User: The target is a resolvase/invertase-type recombinase catalytic domain-containing protein from Paenibacillus, possibly just one domain of it.

Target sequence: MIMGIRIKASGDFIDLLALNMVGGQVTEGKHPRFAFRSDIQRNRYNEIRKRLKGGESLESIARSDTKA

Starting nanobody, numbered sequentially along its chain: QVQLVESGGGLVQAGGSLRLSCAASGRTSSISGFGWFRQAPGKERDIVAAINAILPRTYYADSVKGRFTISRDNAKNTVYLQMNSLKPEDTAVYYCNALELSPSNGKVEESWGQGTQVTVSS

Advisor: All structures and binding effects here are predictions, not measurements, and may be mistaken.

User: What do p.Ala50Asn and p.Val108Ala do to the nanobody?

Advisor: Ala50 in CDR2 rests against target Phe13, and Val108 in CDR3 against target Asn20. Together the swaps bring a large predicted loss. No reliable pose emerges, but a polar amide may suit the aromatic ring poorly, and alanine offers less packing surface. The starting design remains the template, the best design so far, which each round builds on until a variant beats it.

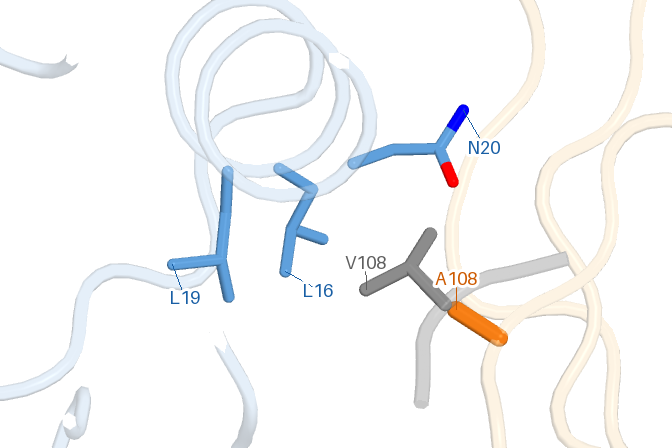
p.Val108Ala overlaid on the template's pose near target Leu16 and Asn20, with the old side chain gray, the new orange and target residues blue. Dashes in these pictures mark polar contacts in a single prediction; the discussion ignores those that don't recur across predictions.

User: How about p.Ser32Asn with p.Asn52Pro?

Advisor: Ser32 in CDR1 grazes target Gly11 and Leu16, while Asn52 in CDR2 hydrogen-bonds to the Gly11 backbone. Predicted binding is much weaker, and the pose is uncertain. Proline cannot donate that bond and may distort the loop.

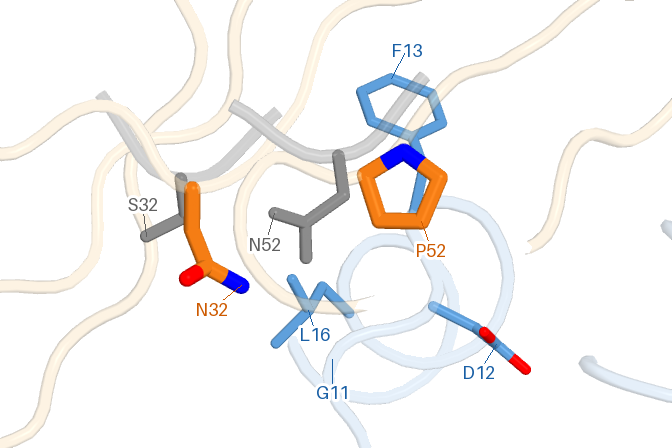
p.Asn52Pro and p.Ser32Asn beside target Gly11, Asp12 and Leu16.

User: And p.Ser32Ala with p.Leu99Phe?

Advisor: Ser32 makes only those light contacts, but Leu99 in CDR3 sits against the target's hydrophobic Phe13, Leu16 and Leu17. The predicted effect is strongly negative, with no dependable pose. A rigid ring may be too bulky for this patch.

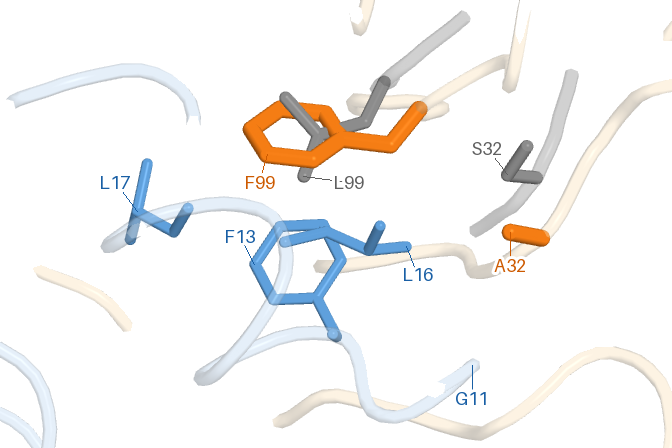
p.Leu99Phe and p.Ser32Ala near target Phe13, Leu16 and Leu17.

User: What happens with p.Gly35Val and p.Glu110Gln?

Advisor: Gly35 in CDR1 brushes target Phe13, and Glu110 in CDR3 brushes target Leu17 and Asn20. This variant is expected to be a far weaker binder. Its placement is unclear; valine might crowd Phe13, or the lost charge might matter.

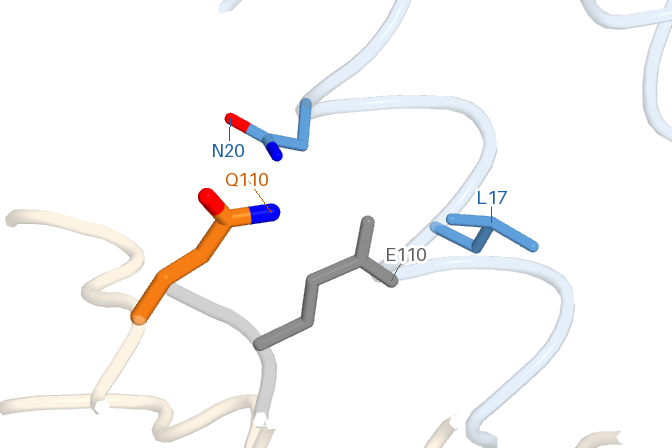
p.Glu110Gln beside target Leu17 and Asn20.

User: Next, p.Gly33Phe and p.Leu99Ile?

Advisor: Gly33 in CDR1 lies at the edge of target Phe13, which Leu99 covers along with Leu16 and Leu17. A large predicted loss follows, without a trustworthy pose. The added ring may lack room, and isoleucine, which branches near the backbone, may fit differently from leucine.

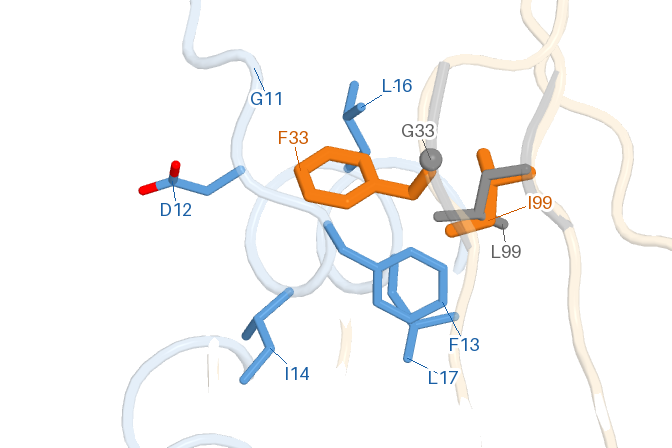
p.Leu99Ile and p.Gly33Phe overlaid on the template's pose near target Phe13, Leu16 and Leu17.

User: What about p.Gly33Gln with p.Tyr59Leu?

Advisor: Gly33 skims target Phe13. Tyr59 in CDR2 leans on target Ile14 and Lys53 and hydrogen-bonds to the Lys53 backbone. Predicted binding is far weaker, and the complex is unresolved. Leucine cannot make that bond, and glutamine could crowd Phe13.

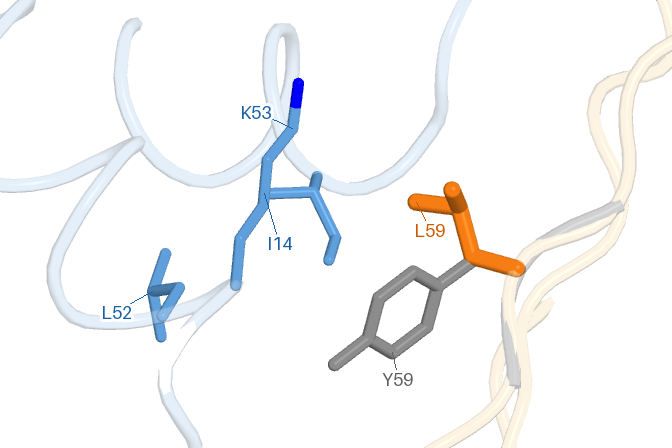
p.Tyr59Leu overlaid on the template's pose near target Ile14, Leu52 and Lys53.

User: And p.Val108Thr alone?

Advisor: Val108 packs against target Asn20. The swap gives a large predicted loss. Threonine keeps the packing and adds hydrogen bonds to Asn20, so the contacts do not explain this. Perhaps the site prefers a nonpolar group, since burying a hydroxyl means stripping away its water.

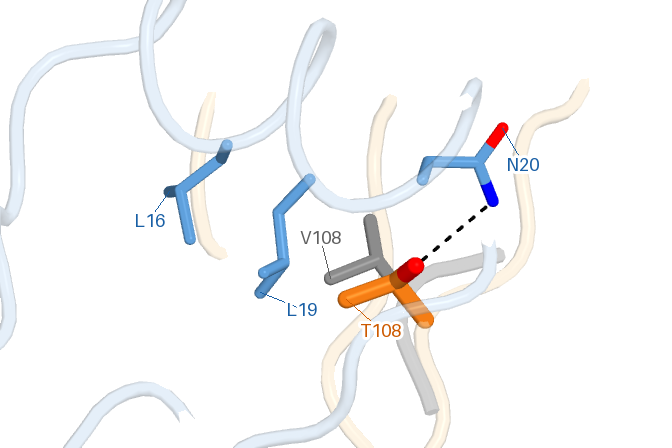
p.Val108Thr beside target Leu16, Leu19 and Asn20.

User: How do p.Arg57Lys and p.Tyr59Asp fare?

Advisor: Arg57 in CDR2 forms a salt bridge with target Asp12, and Tyr59 contacts target Ile14 and Lys53. The predicted effect is negative. Lys57 preserves the bridge and packs on Asp12, whereas Asp59 has no lasting target contact, making the missing tyrosine the likelier cause.

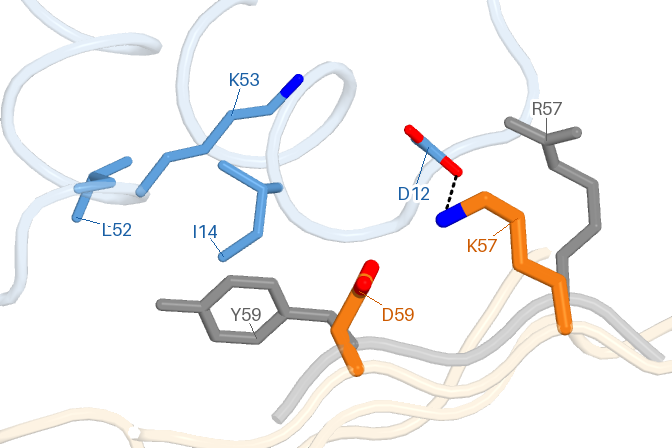
p.Tyr59Asp and p.Arg57Lys near target Asp12, Ile14 and Lys53.

User: What of p.Gly33Ser with p.Leu101Tyr?

Advisor: Gly33 borders target Phe13, and Leu101 in CDR3 touches target Val26. The result is expected to be a much weaker binder. Ser33 packs on Phe13 and bonds to its backbone, Tyr101 still meets Val26, and binder Asn52 gains a bond to target Asp12. However, framework Phe37 loses target Leu17, and framework Arg45 loses target Leu58. The larger side chains may unseat the framework.

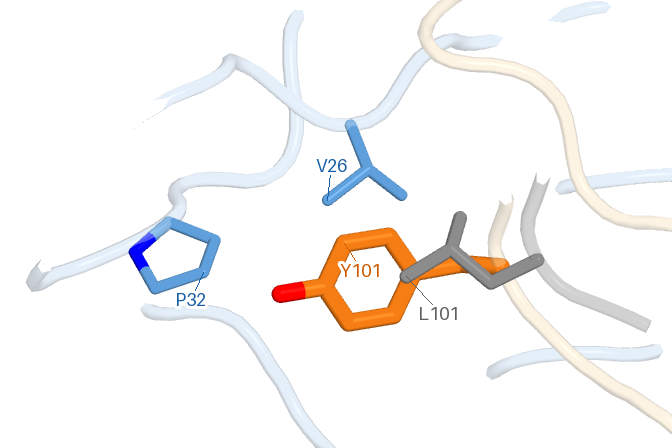
p.Leu101Tyr beside target Val26 and Pro32.

User: And p.Asn97Trp with p.Gly106Thr?

Advisor: Both are in CDR3: Asn97 packs against target Phe13, and Gly106 forms a backbone-to-backbone hydrogen bond with target Val26. The predicted loss is large and the pose unreliable. Tryptophan may overfill the space around Phe13, though threonine could also disturb the backbone pairing.

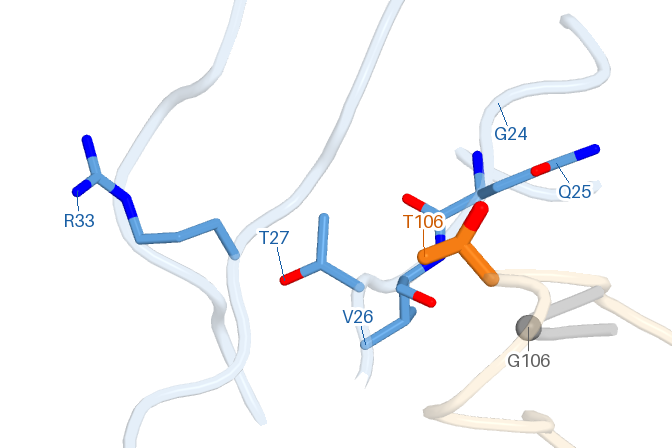
p.Gly106Thr overlaid on the template's pose near target Gln25, Val26 and Thr27.

User: What do p.Leu99Met and p.Asn105Thr do?

Advisor: Leu99 covers target Phe13, Leu16 and Leu17, while Asn105 in CDR3 grazes target Gln25. Predicted binding is stronger, and both swaps enter the template. Met99 keeps all three partners, and Thr105 makes no steady contact.

The pose shifts. In the framework, Lys43 gains a salt bridge to target Glu59, and Asp46 meets target Ser57 and the Leu58 backbone. Binder Phe37 leaves Leu58, and binder Glu44 gives up its bond to Ser57 but escapes the like charge of Glu59. Flexible methionine may permit this seating, although its effect is not isolated.

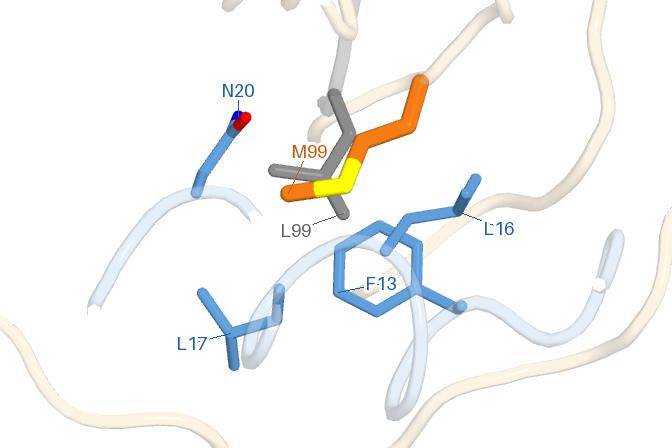
p.Leu99Met against target Phe13, Leu16 and Leu17.

User: How about p.Tyr59Phe?

Advisor: Tyr59 now packs against target Ile14, Leu52 and Lys53. Removing its hydroxyl has a strongly negative predicted effect. Phenylalanine retains all three contacts, but binder Lys43 and Asp46 lose their bonds to target Glu59. The hydroxyl may help hold the overall pose, though the local contacts do not show how.

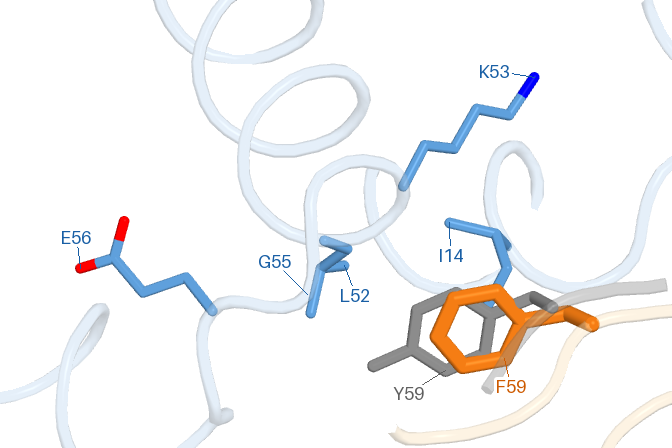
p.Tyr59Phe beside target Ile14, Leu52 and Lys53.

User: And p.Tyr59Phe together with p.Lys107Val?

Advisor: Tyr59 has those same partners, and Lys107 in CDR3 only skims target Val26. Predicted binding is much weaker, this time with no clear pose. The Tyr59 swap could account for that alone, so little can be said about valine.

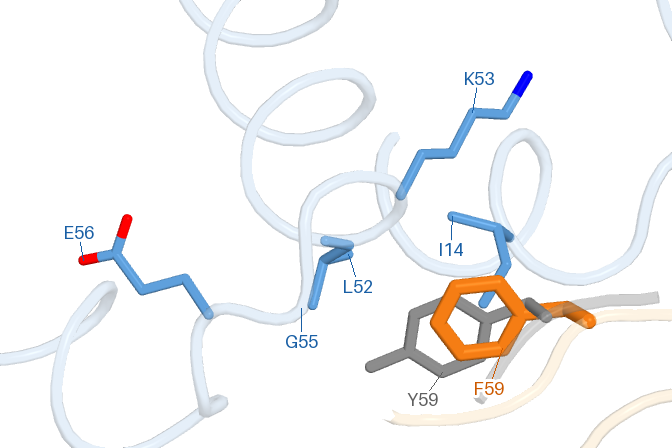
p.Tyr59Phe, from the double swap, near target Ile14, Leu52 and Lys53.

User: What about p.Lys107Ile with p.Val108Gln?

Advisor: Lys107 brushes target Val26. Val108 packs on target Leu16 and Asn20, with a backbone hydrogen bond to Asn20. The pair brings a large predicted loss and an uncertain pose. Like threonine, glutamine may be too polar beside Leu16, though isoleucine could contribute.

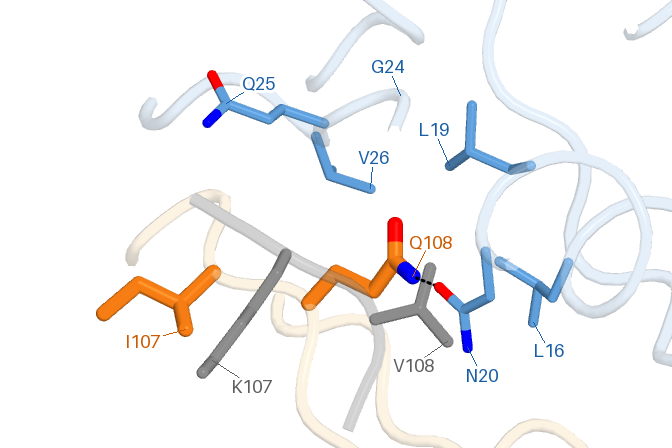
p.Val108Gln and p.Lys107Ile near target Leu16, Asn20 and Val26.

User: And p.Tyr59Gln?

Advisor: Tyr59 lies against target Ile14, Leu52 and Lys53. This variant is expected to be a far weaker binder, with no convincing placement. Glutamine can hydrogen-bond but has no ring, while phenylalanine has only the ring, suggesting that the site needs both features.

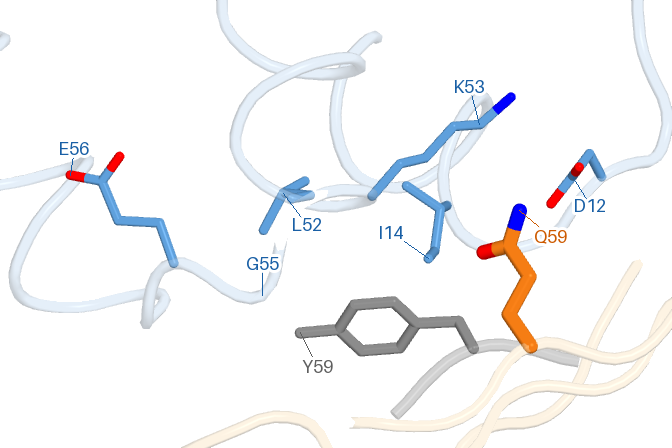
p.Tyr59Gln near target Ile14, Leu52 and Lys53.

User: What does p.Ser32Asp do?

Advisor: In the template, Ser32 packs against target Gly11. The swap is a predicted gain and is carried forward. Asp32 itself only grazes Gly11 and Leu16, but binder Leu101 gains target Pro32 and Phe34. The benefit may be indirect, with CDR3 settling onto more hydrophobic surface.

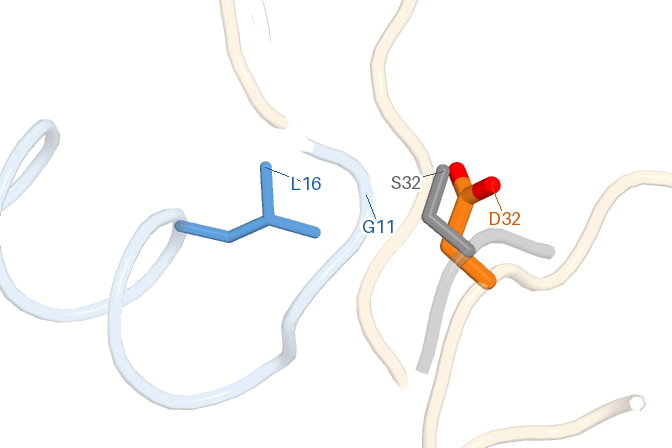
p.Ser32Asp beside target Gly11 and Leu16.

User: How do p.Arg57Asn and p.Met99Leu fare?

Advisor: Arg57 now has only slight contact with target Asp12, and Met99 covers target Phe13, Leu16 and Leu17. Predicted binding is far weaker. Asn57 hydrogen-bonds to Asp12 and Leu99 keeps the hydrophobic partners, but the pose shifts. Binder Glu44 returns near target Glu59, and the Lys43 salt bridge and the Asp46 contacts with target Ser57 and Leu58 disappear. This reversal suggests that methionine supports the newer seating, though again two residues change.

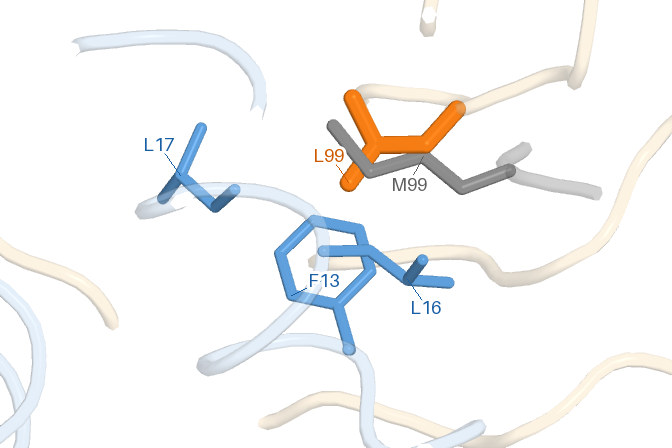
p.Met99Leu against target Phe13, Leu16 and Leu17.

User: And p.Gly33Arg with p.Leu101Ile?

Advisor: Gly33 skims target Phe13, while Leu101 nestles among target Leu16, Val26, Pro32 and Phe34. The predicted effect is strongly negative, and the pose is in doubt. Arginine probably finds little room near Phe13, and isoleucine may fit the hydrophobic cluster less well.

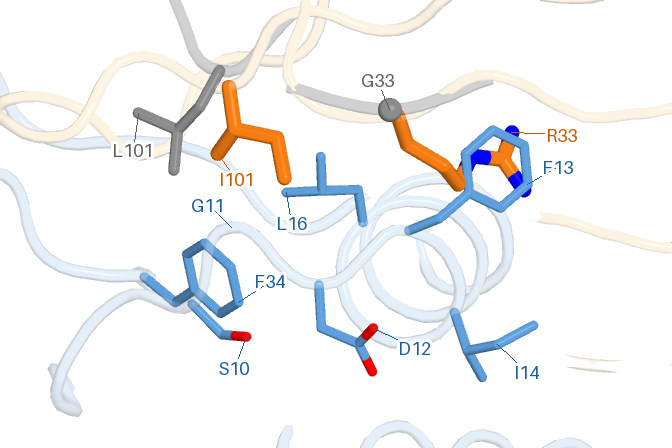
p.Leu101Ile and p.Gly33Arg overlaid on the template's pose near target Phe13, Leu16 and Phe34.

User: What about p.Leu55Asn with p.Gly106Arg?

Advisor: Leu55 in CDR2 has no steady target contact, and Gly106 pairs its backbone with target Val26. This is expected to be a stronger binder, so both swaps join the template. Arg106 keeps the backbone bond and packs against target Glu28, where its positive charge may help. Asn55 stays off the target. Elsewhere, binder Asn52 gains packing on target Asp12, and binder Ile47 loses target Phe13. Arginine is the more obvious contributor, but neither swap appears alone.

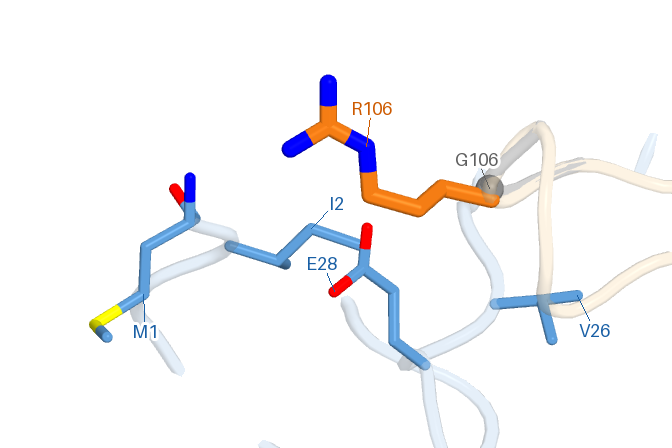
p.Gly106Arg beside target Val26 and Glu28.

User: Which design is best overall?

Advisor: The one carrying p.Ser32Asp, p.Leu55Asn, p.Leu99Met, p.Asn105Thr and p.Gly106Arg. Its predicted binding is much stronger than the starting design's, and its interface is modelled with confidence.

Its sequence: QVQLVESGGGLVQAGGSLRLSCAASGRTSSIDGFGWFRQAPGKERDIVAAINAINPRTYYADSVKGRFTISRDNAKNTVYLQMNSLKPEDTAVYYCNAMELSPSTRKVEESWGQGTQVTVSS

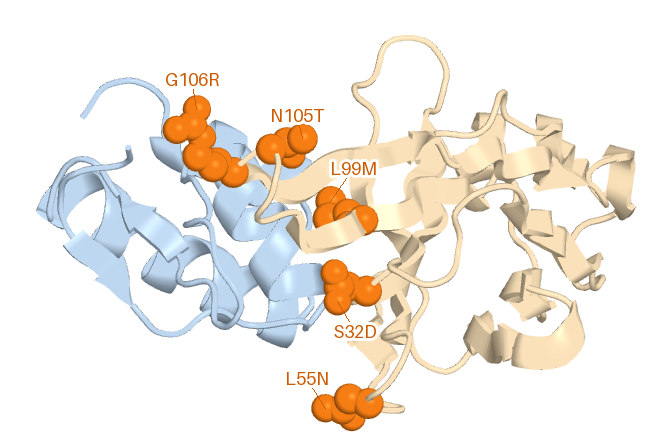
The final complex, with the target pale blue, the binder pale orange and side chains that differ from the start as orange spheres.

User: What does this target want from a binder?

Advisor: The predictions favor close, mostly nonpolar packing around target Phe13, Leu16 and Leu17, supplied by binder Phe37, small Ala50, Asn97 and flexible Met99. Binder Leu101 extends this to target Val26, Pro32 and Phe34, and Val108 offers a compact nonpolar group beside target Leu16 and Asn20. Position 59 favors tyrosine, whose ring meets target Ile14 and Lys53 and whose hydroxyl can bond to target Asp12 in the final model.

Polar contacts line the edges. Binder Asn52 bonds to target Asp12, Arg106 pairs with the target's Val26 backbone beside Glu28, and framework Lys43 and Asp46 hold the target's Ser57 to Glu59 stretch. Aspartate is favored at binder position 32, apparently indirectly.

The predictions argue against replacing binder Tyr59 or making position 108 polar. They also discourage bulk around target Phe13, especially at binder Gly33, though that evidence comes from paired swaps. Extra hydrogen bonds alone are not enough, as several variants add one and are still expected to be weaker binders.